The target is tRNA_anti-like, from Bacteroidota.

Target sequence: MKYILSLVLLCSFSFSRAQQSVKLEDIASHVGDSVTVTGKVYGMKYFESAKAAPTLINIGAAYPNQLLTVVIYGEDRKRLELDPEKTFADADLSVTGKVELFKGKPQIVVTNKSQLSVLPAKKD

Starting nanobody, numbered sequentially along its chain: QVQLQESGGGLVQPGGSLRLSCTASESLDNFNTMGWYRQISGKERELVARIIISRGSTDYSDSVKGRFTITRDNTKNTVYLQMNSLKRGDTAVYYCNAESIDGWNYKDIWGQGTQVTVSS

The predicted pose of the binder on its target:
Amino acid sequence: MKYILSLVLLCSFSFSRAQQSVKLEDIASHVGDSVTVTGKVYGMKYFESAKAAPTLINIGAAYPNQLLTVVIYGEDRKRLELDPEKTFADADLSVTGKVELFKGKPQIVVTNKSQLSVLPAKKD
Amino acid sequence: QVQLQESGGGLVQPGGSLRLSCTASESLDNFNTMGWYRQISGKERELVARIIISRGSTDYSDSVKGRFTITRDNTKNTVYLQMNSLKRGDTAVYYCNAESIDGWNYKDIWGQGTQVTVSS
């Protein structure tokens, strides 16, 4: 009984730990949460001339049908020395961060390299 | 249609202070940046202060650093420019700007401007 109760507590923690990783198709139900989510990059655009100079990376489908947008502002792109067009093009991307809404669409703003991982070639 | 309404301009003596307000017709969280620009007579419009809304990070022109402060109140959909230690060279039309990038849909929104005159 002790191990079953400890397993239930660990399963609660483990299931809570599993709830930290969310399916891309469920991302909209996690607004306000910090999550890890994986998805394929379908497109990106660098708005270099815009004042915040954001890079938008569309996950799960191409614009306008993307399931998630990853946002990297120009100040972070420069500070972190990122080259998203080279590094993330056509990649499977793991993203960690707080799910926000921007005009009703899910996004995650990235401010550190630790929030992003390019995954190995697809294995499904 | 998004609108920006500036207020708080006027005539002030050198060394004085003014607070400009810019109220948006929708939530500030719908913008990537908001900021203040000015046009000194005979010159091109120049940055004064800018804030990246989701980050909270600010950027100031060198000519106003330490004298001007940009802040916001999300509950009022308003950004402010506190202008202290005003100089005659700060005389200009001050414009509020908001920038919104929604997917590929870029919007660059400007207010009508408010006159600030620094004169004794």
């Amino acid at each position: 009984m002790k191990y079953i109760l400890s397993l239930v507590l660990l399963c609660s923690f483990s299931f809570s730990r599993a709830q930290q990783s969310v399916k891309l198709e469920d991302i909209a139900s996690h607004v306000g949460d910090s999550v890890t989510v994986t998805g394929k990059v379908y497109g990106m655009k660098y708005f270099e001339s815009a004042k915040a100079a954001p890079t938008l990376i569309n996950i799960g489908a191409a614009y306008p049908n993307q399931l998630l947008t990853v946002v990297i502002y120009g100040e972070d792109r420069k500070r972190l020395e990122l080259d998203p067009e080279k590094t993330f093009a056509d990649a499977d991307l793991s993203v960690t961060g707080k799910v926000e809404l921007f005009k009703g669409k899910p996004q995650i703003v990235v401010t550190n390299k630790s929030q992003l991982s390019v995954l190995p070639a697809k294995k499904d | 249609q998004v609108q920006l309404q500036e207020s708080g301009g006027g005539l002030v003596q050198p060394g004085g202070s003014l607070r400009l307000s810019c109220t948006a017709s929708e939530s500030l969280d719908n913008f990537n940046t908001m900021g203040w620009y000015r046009q000194i007579s005979g010159k091109e419009r120049e940055l004064v202060a800018r804030i990246i809304i989701s980050r909270g990070s600010t950027d100031y022109s060198d000519s106003v650093k330490g004298r001007f402060t940009i802040t916001r109140d999300n509950t009022k959909n308003t950004v402010y420019l506190q202008m202290n230690s005003l100089k005659r060279g700060d005389t200009a039309v001050y414009y509020c700007n908001a920038e919104s990038i929604d997917g590929w849909n870029y919007k660059d929104i400007w207010g009508q401007g408010t006159q600030v005159t620094v004169s004794s």

All structures and binding outcomes described here came from computation, and none was measured.

## Step 1: Position 52

The first swap was isoleucine 52 to phenylalanine in the binder's CDR2, where the isoleucine lay against target Ala52, Tyr73 and Glu75. The variant was predicted to bind less avidly than the starting design, which remained the template. Of those partners the ring kept only Ala52, and binder Ser57 lost its hydrogen bond to target Glu75. The site probably had too little room for an aromatic.

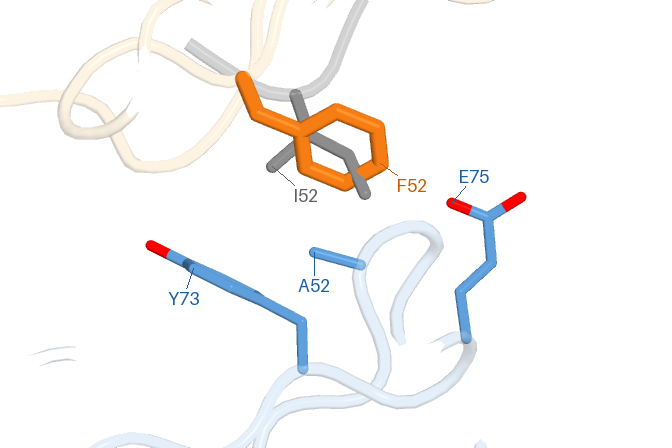
Isoleucine 52 to phenylalanine, with the old side chain gray, the new one orange, and target Ala52, Tyr73 and Glu75 blue. Each close-up shows one of several predicted models, with close polar atoms joined by dashes; a bond that most other predictions lack is treated as absent in the text.

## Step 2: Position 29

Aspartate 29 to serine changed a CDR1 residue that only grazed target Phe102. With this swap the binder was expected to hold the target more tightly, and the variant became the template. Serine was just as peripheral, while binder Arg55 shifted its packing from target Tyr73 to Asp76. The contacts offered no clear explanation, though removing a charge may have helped the loop settle.

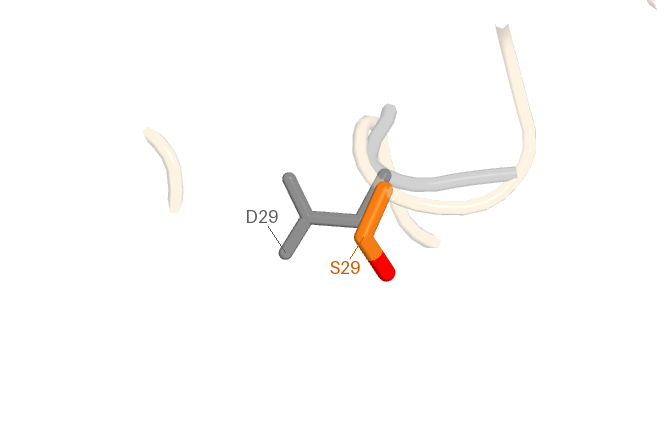
Aspartate 29 to serine, with no target residue close enough to be drawn.

## Step 3: Position 31

Phenylalanine 31 to glycine removed a CDR1 ring that made only marginal contact with target Phe102. Predicted binding fell far below the template's, and the swap was dropped. The variant had no reliable docked arrangement. Since the ring did so little against the target, it may have supported the binder's own loops, which a flexible glycine could not do.

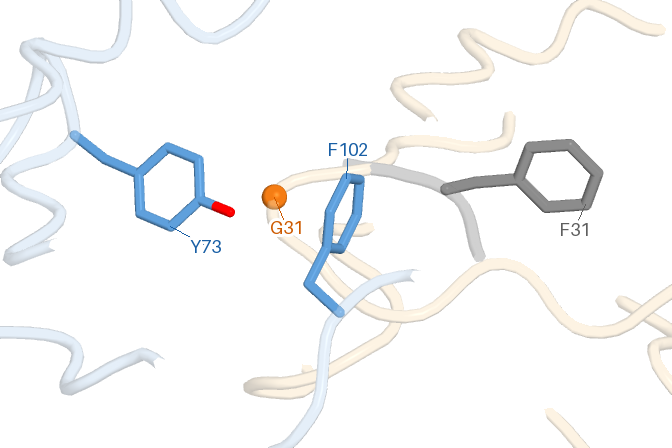
Phenylalanine 31 to glycine, laid onto the earlier design's pose, with target Tyr73 and Phe102.

## Step 4: Position 102

In CDR3, aspartate 102 to glycine replaced a residue resting against target Lys103. Computation indicated much weaker binding, so the template stood. Glycine lost that contact and merely brushed target Phe102, and new packing by binder Trp104 on target Gly43 and Phe47 did not compensate. The aspartate may have offered a useful negative charge near the lysine, or helped shape the loop.

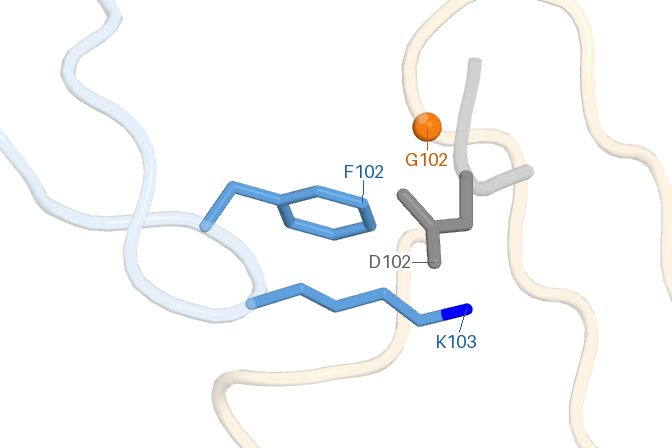
Aspartate 102 to glycine, with target Phe102 and Lys103.

## Step 5: Position 101

Isoleucine 101 to tyrosine enlarged a CDR3 side chain that nestled against target Phe47 and Pro54. Next to the template, the variant was predicted to bind far worse, and it was set aside. It could not be placed on the target with confidence. A long ring with a polar tip was probably too much for a hydrophobic spot that accommodated a compact, branched residue.

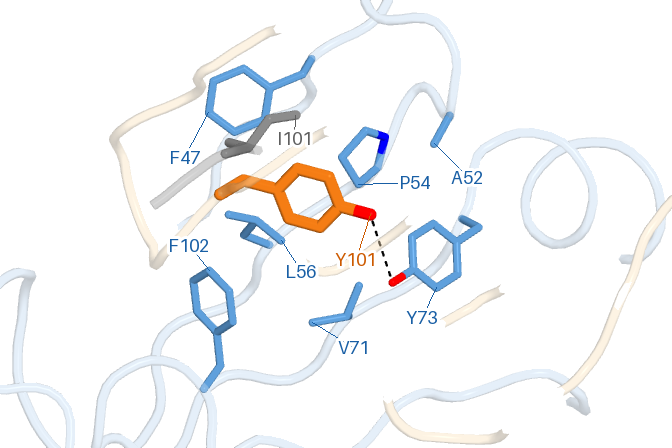
Isoleucine 101 to tyrosine, with target residues including Phe47, Pro54, Leu56 and Phe102.

## Step 6: Position 102

Aspartate 102 to tyrosine again altered the binder residue lying against target Lys103. Modelled binding was greatly diminished, and the aspartate stayed. Yet the tyrosine reached target Tyr63, Phe102, Lys103 and Lys105 and hydrogen-bonded to Gln66, so lack of contact did not explain the loss. With both glycine and tyrosine faring badly, the aspartate's charge or its influence on loop shape seemed more important than buried surface.

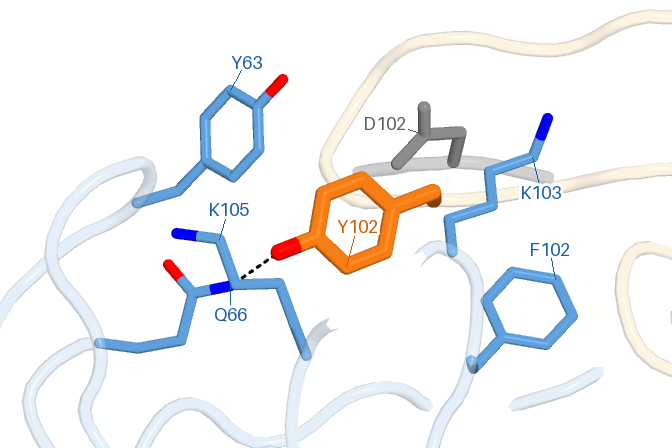
Aspartate 102 to tyrosine, with target Tyr63, Gln66, Phe102, Lys103 and Lys105.

## Step 7: Positions 100 and 104

Two CDR3 swaps came together, serine 100 to tryptophan and tryptophan 104 to arginine. The serine had hydrogen-bonded to target Lys103, and the original tryptophan had covered target Lys45 and Tyr63. The variant was predicted to bind less avidly, and the template was kept.

Binder Trp100 leaned on target Lys103 without the hydrogen bond, and binder Arg104 retained only Tyr63. That lysine gained a salt bridge to binder Glu26 but lost contact with binder Asp102. The missing hydrogen bond or a positive charge near target Lys45 could have been costly, but the swaps were not tested apart.

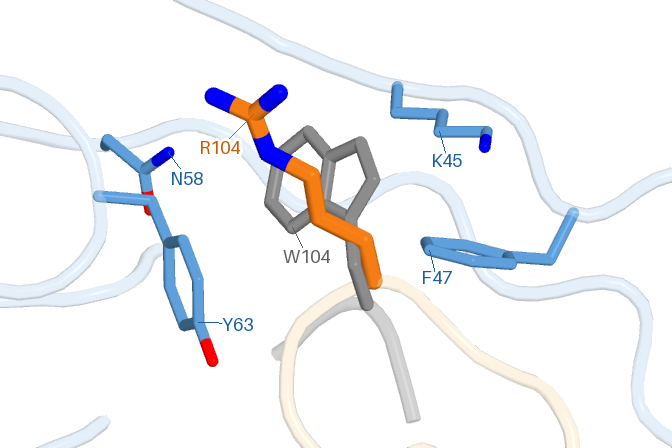
Tryptophan 104 to arginine, with target Lys45, Phe47, Asn58 and Tyr63.

## Step 8: Positions 106 and 108

Tyrosine 106 to leucine was paired with aspartate 108 to serine in CDR3. The tyrosine had touched target Ala50, and the aspartate had formed a salt bridge with target Lys51. With both swaps, the binder was expected to bind much as before, and neither was carried forward. Leucine preserved the Ala50 contact, while serine scarcely reached Lys51. The bridge may have been dispensable because binder Glu99 also paired with that lysine, or new packing elsewhere in CDR3 may have offset its loss.

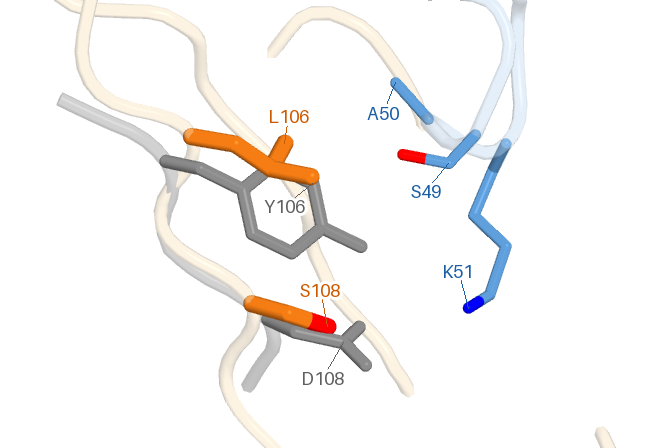
Tyrosine 106 to leucine and aspartate 108 to serine, with target Ser49, Ala50 and Lys51.

## Step 9: Positions 32 and 54

Asparagine 32 to tryptophan in CDR1 came with serine 54 to arginine in CDR2. Both old residues had hydrogen-bonded to target Tyr73, and the asparagine also lay on target Phe102. Predicted binding rose, and the double variant became the template.

The tryptophan spread over target Phe47, Ala50, Pro54, Leu56 and Phe102. The arginine formed a salt bridge with target Glu100 and a hydrogen bond to the backbone of Leu101. Binder Ile101 moved from target Pro54 to Phe102 and gained a backbone hydrogen bond to Lys103, while binder Glu99 lost its bridge to target Lys51. Fuller hydrophobic coverage and the new charge pair plausibly outweighed the lost bonds, though neither swap could be credited alone.

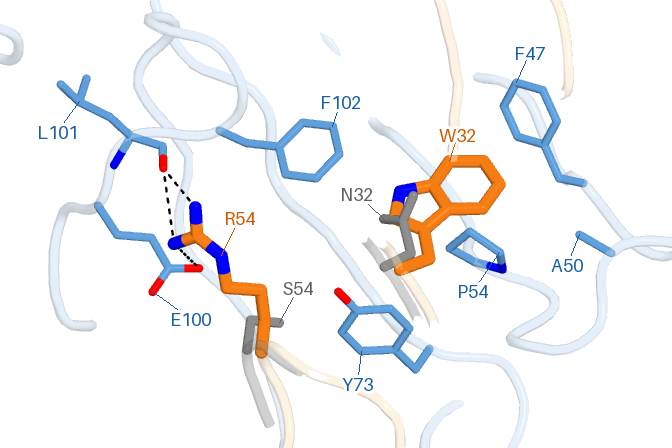
Asparagine 32 to tryptophan and serine 54 to arginine, with target residues including Phe47, Tyr73, Glu100 and Phe102.

## Step 10: Position 103

Glycine 103 to methionine added a side chain where CDR3 only skimmed target Tyr63. The calculations left binding essentially unchanged, and the glycine was retained. Methionine made no firmer contact, suggesting that this position offered little to grip.

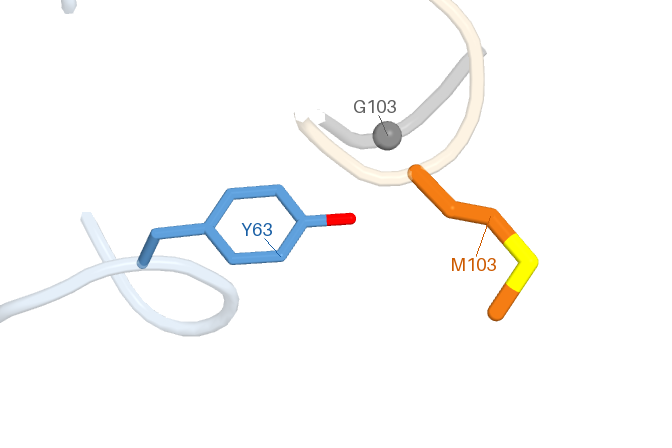
Glycine 103 to methionine, with target Tyr63.

## Step 11: Positions 54 and 102

Arginine 54 to lysine was combined with aspartate 102 to asparagine. The arginine had bonded to target Glu100 and the Leu101 backbone, whereas the aspartate by now had only fleeting contact with target Lys103. Against the template, the variant was predicted to bind far worse and was discarded. No dependable pose emerged. Earlier losses at binder position 102 made the asparagine a suspect, but lysine's poorer hydrogen-bonding reach could also have contributed.

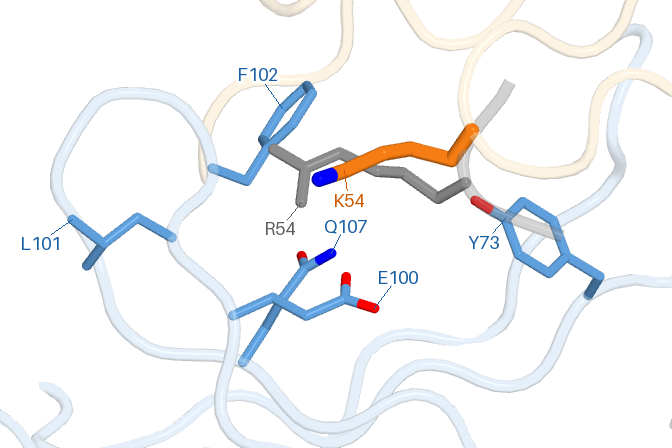
Arginine 54 to lysine, with target residues including Tyr73, Glu100 and Leu101.

## Step 12: Position 52

Isoleucine 52 to valine shortened the CDR2 residue packed against target Ala52, Tyr73 and Glu75. Modelled binding was preserved, and the template did not change. Valine kept only the Tyr73 contact. Together with the phenylalanine result, this suggested that the site tolerated a smaller branched residue more readily than added bulk.

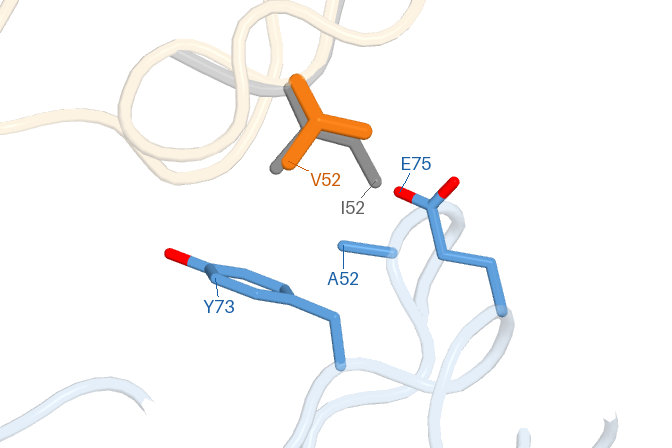
Isoleucine 52 to valine, with target Ala52, Tyr73 and Glu75.

## Step 13: Position 54

Arginine 54 to tyrosine replaced the binder residue that bonded to target Glu100 and the backbone of Leu101. The variant was expected to bind about as well as the template, which kept its arginine. Tyrosine gave up both bonds and instead lay against target Tyr73, Glu100 and Val109. Aromatic packing apparently could substitute for the charge pair, so a positive charge did not seem essential here.

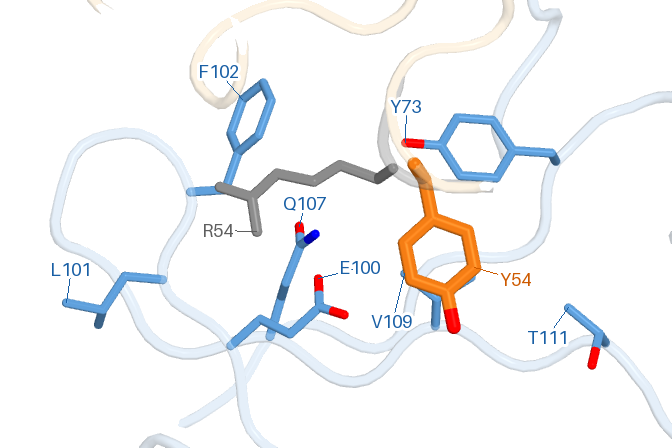
Arginine 54 to tyrosine, with target residues including Tyr73, Glu100, Leu101 and Val109.

## Step 14: Position 101

Isoleucine 101 to valine trimmed the CDR3 residue that sat on target Phe47 and Phe102 and hydrogen-bonded through its backbone to Lys103. With valine in place, the binder was predicted to bind more tightly, and this became the template. All those contacts survived, and binder Trp104 lost target Tyr63, so the contacts did not explain the gain. A smaller residue may have eased crowding beside binder Trp32, consistent with tyrosine's poor showing here.

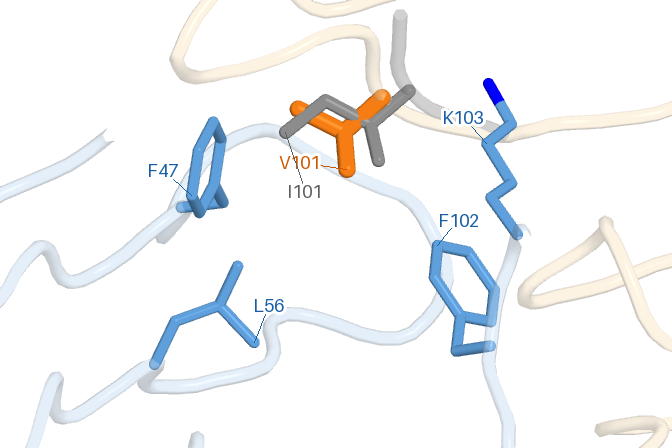
Isoleucine 101 to valine, with target Phe47, Leu56, Phe102 and Lys103.

## Step 15: Position 107

Lysine 107 to glutamate reversed the charge of a CDR3 residue with no persistent target contact. Computed binding stayed flat, and the swap was not kept. The glutamate did form a salt bridge with target Lys103, but an exposed ion pair may barely have repaid the cost of displacing water.

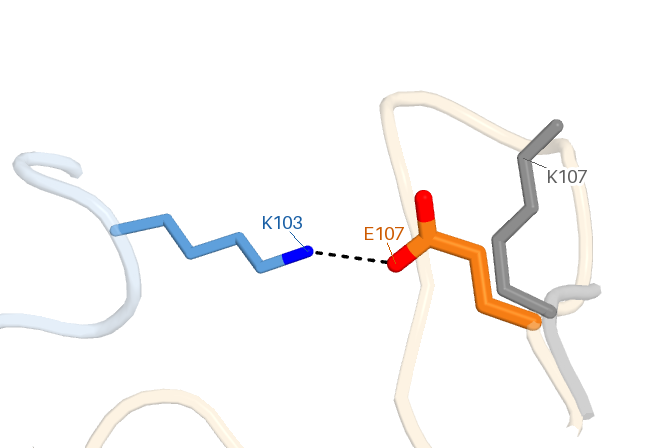
Lysine 107 to glutamate, with target Lys103.

## Step 16: Position 106

Tyrosine 106 to isoleucine removed a CDR3 ring resting on target Phe47 and Ala50. The swap was predicted to make little difference to binding, and the template stood. Isoleucine covered the same residues, amid small contact changes elsewhere. As with leucine earlier, a hydrophobic side chain seemed sufficient.

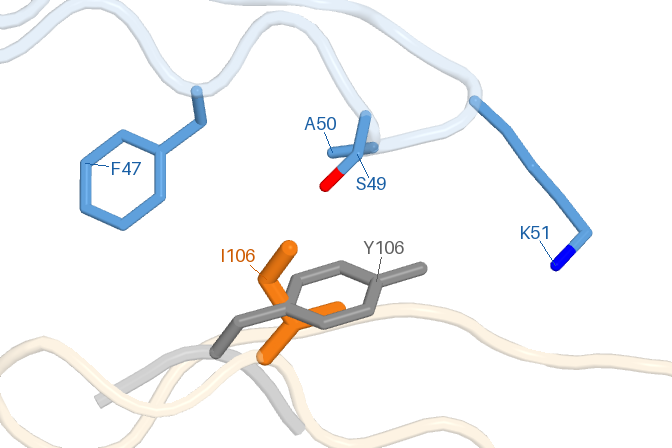
Tyrosine 106 to isoleucine, with target Phe47, Ser49, Ala50 and Lys51.

## Step 17: Position 99

Glutamate 99 to aspartate shortened a CDR3 residue that packed along target Ala50 and Lys51 and hydrogen-bonded to the backbone of Lys51 and Ala52. Beside the template, the variant was modelled to bind about equally well, and it was not adopted. Aspartate kept the packing and backbone bond at Lys51 but lost the others. Holding that part of the target loop was apparently enough.

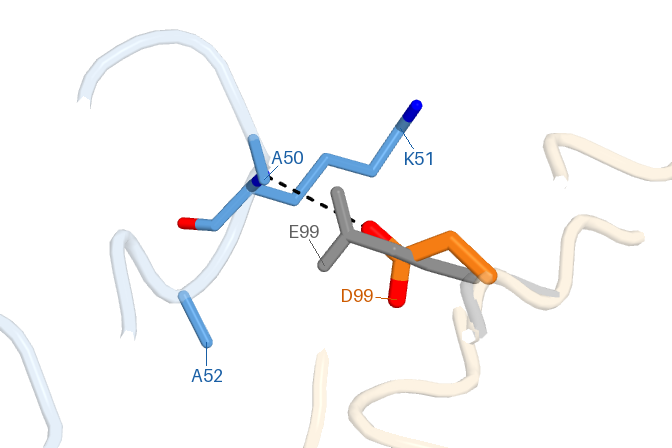
Glutamate 99 to aspartate, with target Ala50, Lys51 and Ala52.

## What the predictions favored

The best design was the template from step 14, carrying aspartate 29 to serine, asparagine 32 to tryptophan, serine 54 to arginine and isoleucine 101 to valine. It was predicted to bind far better than the start, with a confidently modelled interface.

Final sequence: QVQLQESGGGLVQPGGSLRLSCTASESLSNFWTMGWYRQISGKERELVARIIIRRGSTDYSDSVKGRFTITRDNTKNTVYLQMNSLKRGDTAVYYCNAESVDGWNYKDIWGQGTQVTVSS

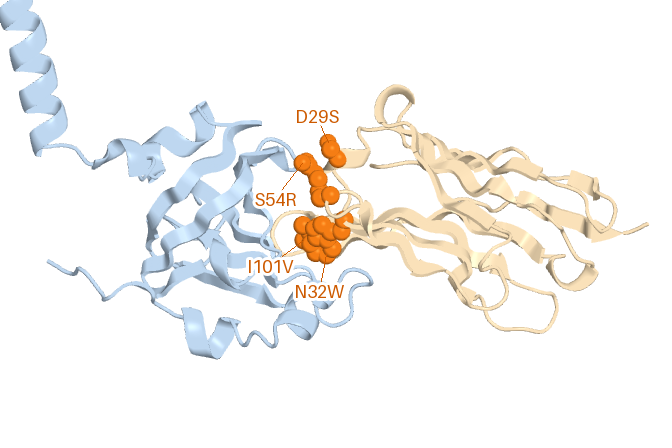
The final complex, with the target pale blue, the binder pale orange and the side chains that differ from the start as orange spheres.

The predictions favored close hydrophobic coverage of target Phe47, Ala50, Pro54 and Phe102, supplied by a large aromatic at binder position 32 and a small branched residue at 101. Binder Trp104 extended this across target Met44, Lys45, Leu56 and Asn58, and binder position 106 accepted aromatic or aliphatic residues.

Polar contacts surrounded that core. Binder Arg55 paired with target Glu75 and Asp76, though it was never varied, and binder Asn30, Ser100 and Val101 hydrogen-bonded to target Lys103. Near target Glu100 and Tyr73, the models accepted arginine or tyrosine at binder position 54 and isoleucine or valine at 52. Either acidic residue at binder position 99 held the target's Lys51 backbone, while adding or removing peripheral salt bridges changed little.

The predictions argued against aromatics at binder positions 52 and 101, and against combining tryptophan at 100 with arginine at 104. They also favored keeping binder Phe31 and Asp102, which hardly touched the target but whose replacement came with large predicted losses every time it was tried.